# Mutating a nanobody against an Eggerthella PkDa repeat protein

Target, a PkDa repeat protein from Eggerthella sp. (possibly a single domain): MVSATLTSCAASDTGSRTPVTSSDQKEAAASDMTVTVSVESSAADGSVSAETSVSLPEGASAYDALMACGLDVVSESSQYGQYVSAIDGLAAGDHGDMSGWMFSVNGEAGQEACDKCKLQDGDTVLWSYSV

Starting nanobody: QVKLEESGGGLVQAGGSLRLSCAASGRTFGTNAMGWFRQTPGKERELVAAINIFGGRTHYADSVKGRFTISRDNAKSTVYLQMNSLKPEDTAVYYCAALGPGLTIYYWGPGTQVTVSS

The target site combines strand residues such as Tyr83 and Met102 with loop residues such as Tyr80, Asp97, Met98 and Ala109. Numbering runs sequentially along each chain, without an antibody scheme. All structures and binding effects here are computed, and none has been measured.

Each round mutates the template, the best design so far, in its binding loops (CDRs). The starting nanobody cannot be placed reliably on the target, so its contacts are unknown.

## Round 1: glutamate in place of Pro101

Does trading this rigid CDR3 residue for an acidic one enhance affinity over the template?

Prediction: No, affinity is diminished. Placement stays uncertain, so no contact explains the loss.

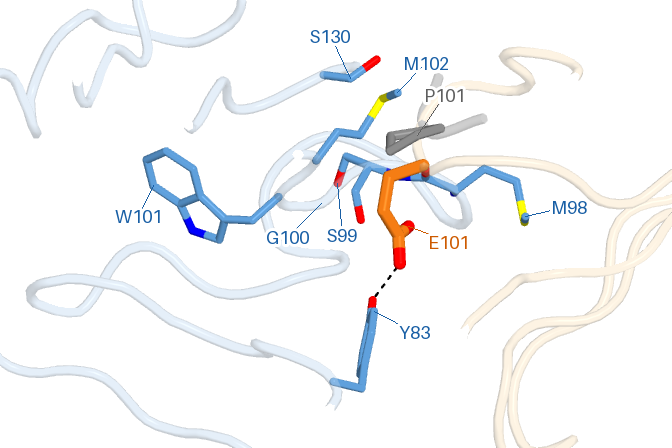
Glutamate (orange) in place of Pro101 (gray), with target residues in blue, including Gly100 and Met102. Dashes in these pictures mark polar contacts in a single prediction; the text goes by what most predictions agree on, which may be fewer bonds.

## Round 2: leucine in place of Pro101, arginine in place of Leu103

Is this CDR3 pair, which removes a ring and adds a positive charge, an upgrade for binding?

Prediction: No, it's a downgrade. No dependable pose emerges, and this round cannot apportion the blame.

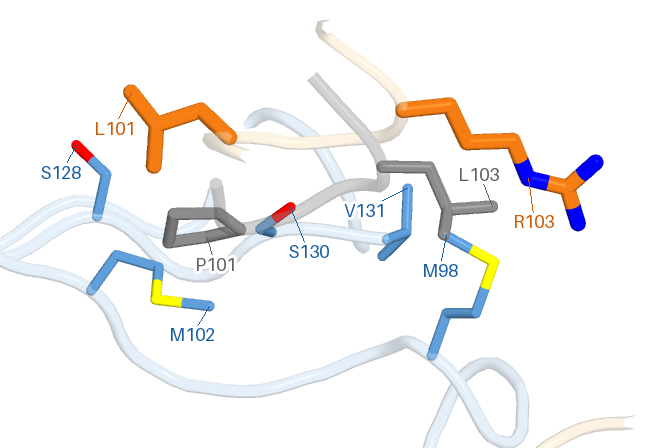
Leucine and arginine in place of Pro101 and Leu103, with target Met98 and Met102 and the template overlaid on the new pose.

## Round 3: tryptophan in place of Tyr106

Does a larger aromatic side chain in CDR3 undermine the template's binding?

Prediction: Yes, it undermines it. Bulk may be the problem, though the interface remains unresolved.

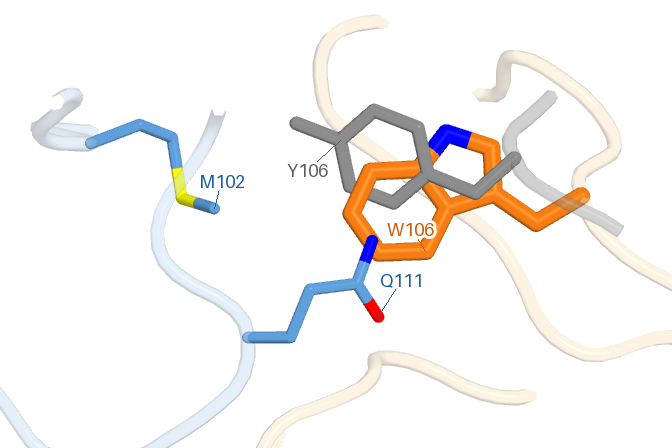
Tryptophan in place of Tyr106, with target Met102 and Gln111.

## Round 4: glutamine in place of Arg57, serine in place of Leu103

Does removing a CDR2 charge and a hydrophobic CDR3 side chain enhance affinity?

Prediction: No, affinity is diminished. Either mutation could be responsible, and there are no trustworthy contacts to consult.

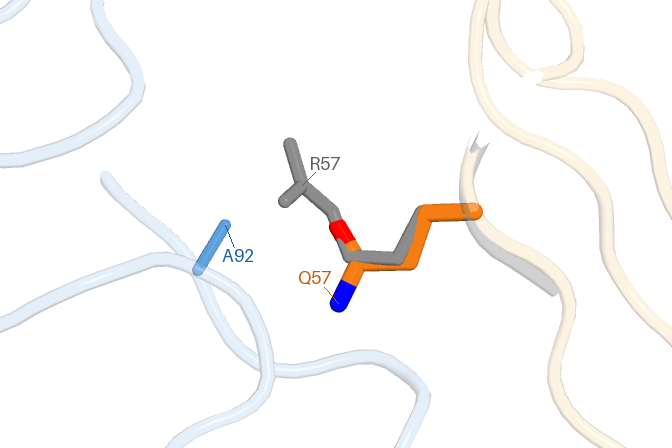
Glutamine in place of Arg57, with target Ala92 and the template overlaid on the new pose.

## Round 5: isoleucine in place of Gly102, phenylalanine in place of Tyr107

Is this more hydrophobic CDR3 an upgrade for binding?

Prediction: No, it's a downgrade. Glycine's flexibility or tyrosine's hydroxyl may be missed, but the pose is too doubtful to tell.

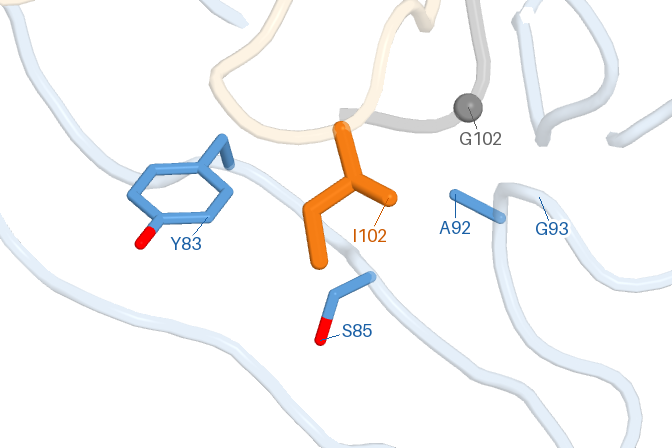
Isoleucine in place of Gly102, with target Tyr83 and Ala92 and the template overlaid on the new pose.

## Round 6: arginine in place of Phe54

Does exchanging a CDR2 aromatic ring for a positive charge undermine binding?

Prediction: Yes, it undermines it. The fit is still undefined, so lost ring packing is only a guess.

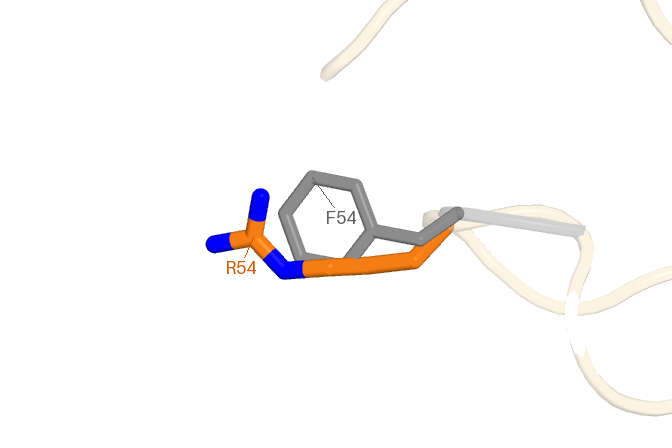
Arginine in place of Phe54, with the template overlaid on the new pose and no target residue near enough to draw.

## Round 7: glycine in place of Thr28

Does removing this CDR1 side chain enhance affinity?

Prediction: No, affinity is comparable. Placement remains unsettled, and the threonine seems to matter little. The template keeps it.

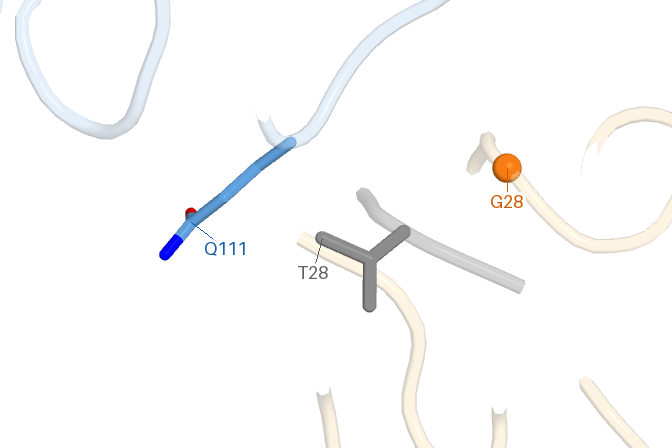
Glycine in place of Thr28, with target Gln111.

## Round 8: leucine in place of Pro101

Is this CDR3 mutation an upgrade when made alone?

Prediction: No, it's a downgrade, again without a clear pose. Both charged and hydrophobic replacements lose, suggesting that proline helps shape the loop.

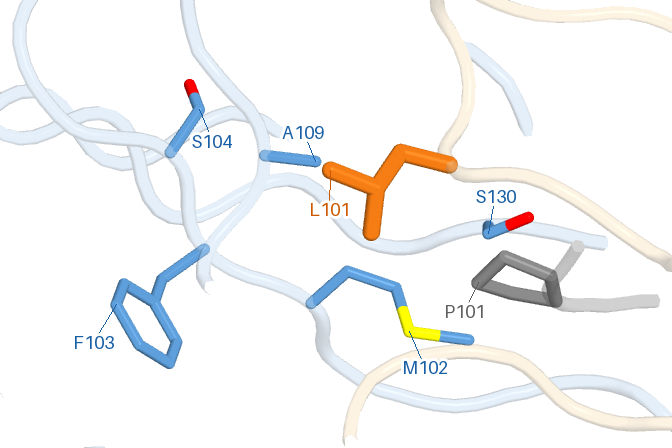
Leucine in place of Pro101, with target Met102 and Ala109 and the template overlaid on the new pose.

## Round 9: serine in place of Ala33, lysine in place of Thr104

The template is still the starting nanobody. Does adding a CDR1 hydroxyl and a long, basic CDR3 side chain undermine its binding?

Prediction: No, the pair builds on it, and both mutations enter the template.

A credible pose now appears. Lys104 rests against target Met102, probably through its hydrocarbon stem, while Ser33 grazes target Met98. Neither mutation can be credited alone.

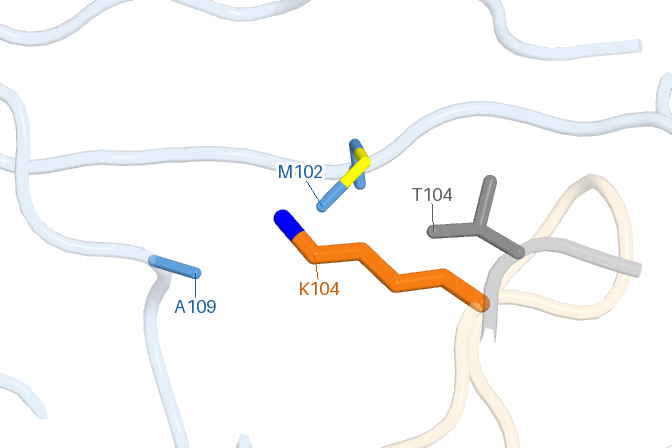
Lysine in place of Thr104, with target Met102 and Ala109.

## Round 10: valine in place of Gly30

Gly30 in CDR1 just brushes target Tyr80. Does the valine variant show enhanced affinity?

Prediction: No, affinity is diminished. The pose becomes unreliable, perhaps because a branched side chain crowds the tyrosine or restricts the loop.

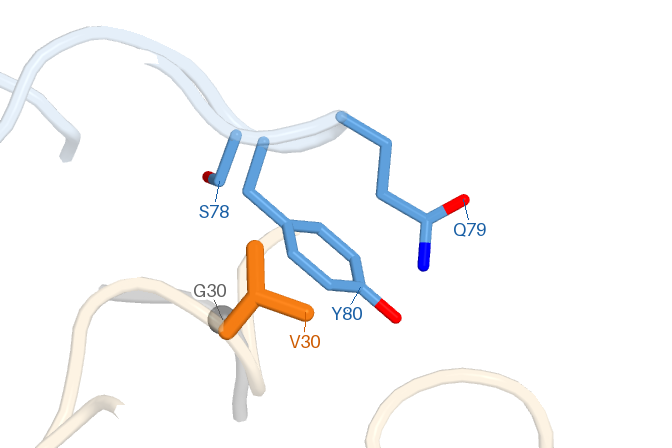
Valine in place of Gly30, overlaid on the template's pose, with target Ser78, Gln79 and Tyr80.

## Round 11: lysine in place of Asn52

Asn52 in CDR2 makes slight contact with target Met98. Is lysine an upgrade for binding?

Prediction: No, it's a downgrade. The nanobody loses its defined placement. A long, charged side chain may fit poorly beside the methionine.

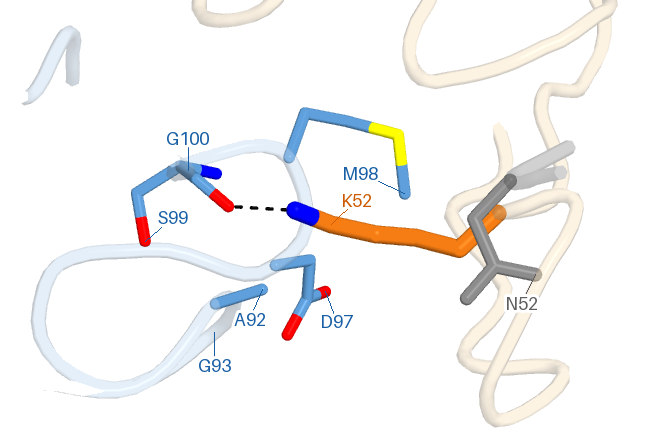
Lysine in place of Asn52, with target Asp97, Met98 and Ser99.

## Round 12: aspartate in place of Pro101

Pro101 in CDR3 lies against target Gly100 and Met102. Does aspartate undermine what the template does well?

Prediction: Yes, it undermines it, leaving the pose in doubt. As with glutamate and leucine, the likely cost is losing a compact ring that constrains the backbone.

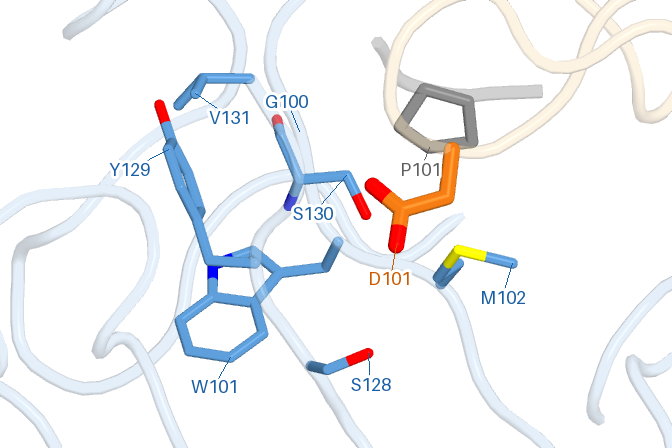
Aspartate in place of Pro101, overlaid on the template's pose, with target Gly100, Trp101 and Met102.

## Round 13: aspartate in place of Ser33

Ser33 in CDR1 only skims target Met98. Does the aspartate variant show enhanced affinity?

Prediction: Yes, affinity is enhanced, and Asp33 joins the template.

Asp33 packs against target Met98, and the nanobody's His59 now does too. Methionine offers no charge to pair with, so the benefit may come from longer reach or from positioning neighbouring side chains.

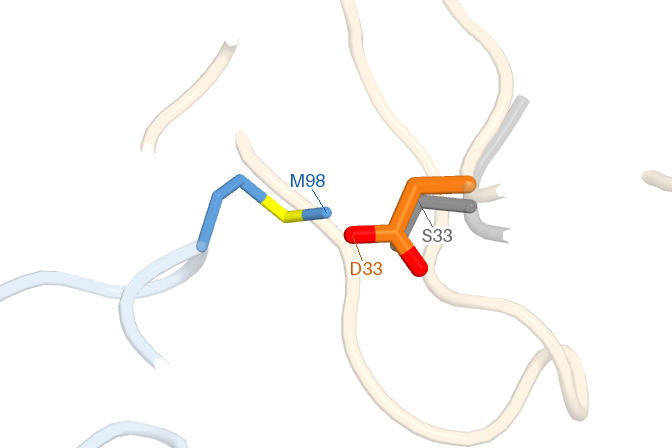
Aspartate in place of Ser33, with target Met98.

## Round 14: alanine in place of Asp33

Asp33 sits against target Met98. Is returning to the original alanine an upgrade for binding?

Prediction: No, it's a downgrade, and Asp33 stays.

Alanine keeps no consistent contact with the target. This supports the idea that reach matters more here than hydrophobicity alone.

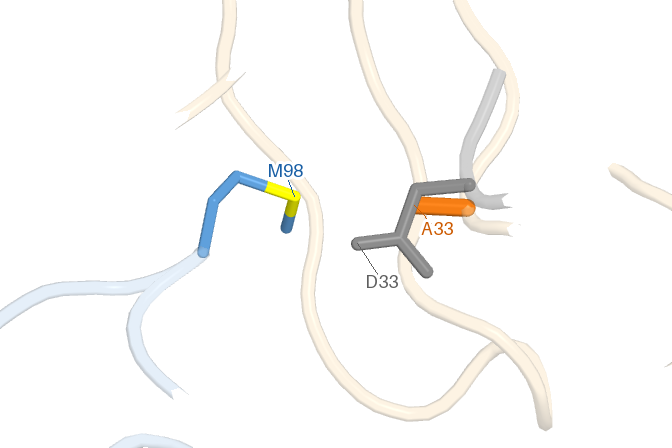
Alanine in place of Asp33, with target Met98.

## Round 15: phenylalanine in place of Tyr106

Tyr106 in CDR3 lightly touches target Met102 and Ala109. Does removing its hydroxyl undermine the template's binding?

Prediction: No, it builds on it, and Phe106 is carried forward.

The ring settles against both target residues, and Lys104 regains packing against target Met102. This nonpolar patch plausibly suits a plain ring better than the more polar tyrosine. The larger tryptophan's loss fits that reading, although it comes from an earlier template.

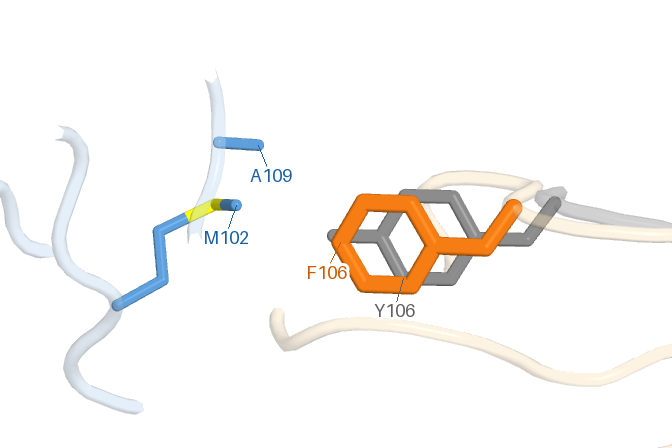
Phenylalanine in place of Tyr106, with target Met102 and Ala109.

## Round 16: threonine in place of Asn52

Asn52 in CDR2 still has only glancing contact with target Met98. Does the threonine variant show enhanced affinity?

Prediction: Yes, affinity is enhanced, and Thr52 is kept.

Threonine nestles against target Met98. Its methyl group probably offers a compact nonpolar surface that neither asparagine nor lysine supplies.

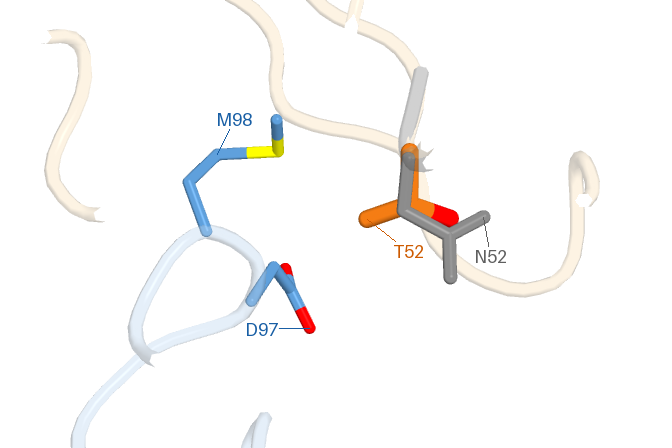
Threonine in place of Asn52, with target Asp97 and Met98.

## The resulting design: Asp33, Thr52, Lys104 and Phe106

Best design overall: QVKLEESGGGLVQAGGSLRLSCAASGRTFGTNDMGWFRQTPGKERELVAAITIFGGRTHYADSVKGRFTISRDNAKSTVYLQMNSLKPEDTAVYYCAALGPGLKIFYWGPGTQVTVSS

It is predicted to bind far better than the starting nanobody, with moderate confidence in the modelled interface.

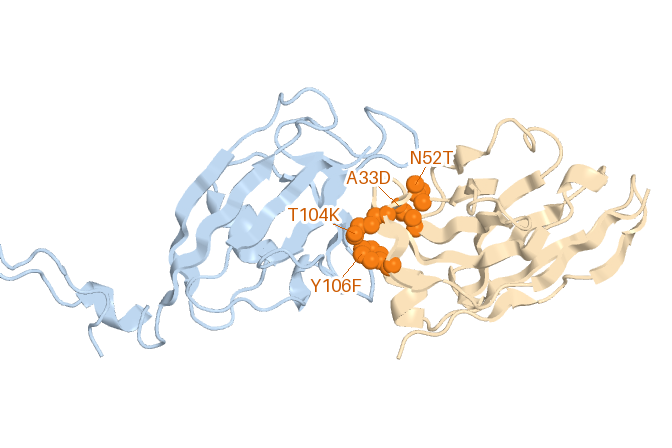
The final complex, with the target pale blue, the nanobody pale orange and side chains that differ from the start as orange spheres.

## What this target wants from a binder

The predictions favor close packing around target Met98 and Met102. The nanobody surrounds Met98 with Asp33, Ala50, Thr52, His59 and Leu103, while its Gly102 makes a backbone-to-backbone hydrogen bond with it. Position 33 appears to need more reach than alanine or serine provides, and position 52 a small, partly nonpolar side chain. Against target Met102, the favored arrangement is a rigid proline at 101, a plain aromatic ring at 106 and lysine at 104, although that lysine is never tested alone.

Unchanged residues complete the modelled interface. In CDR1, Gly26 and Thr31 meet target Tyr80, and Arg27 forms a salt bridge with target Glu112. In CDR2, Ile53 and Phe54 cover target Tyr83, while Arg57 lies along target Ala92, Gly93 and Asp97, hydrogen bonding to the Asp97 backbone. Tyr107 in CDR3 hydrogen bonds to target Gln111.

On the nanobody, the predictions argue against replacing Pro101, and against valine at 30, lysine at 52, arginine at 54 or tryptophan at 106. Mutations at 57, 102, 103 and 107 are tried only in pairs, so their losses are weaker grounds for caution.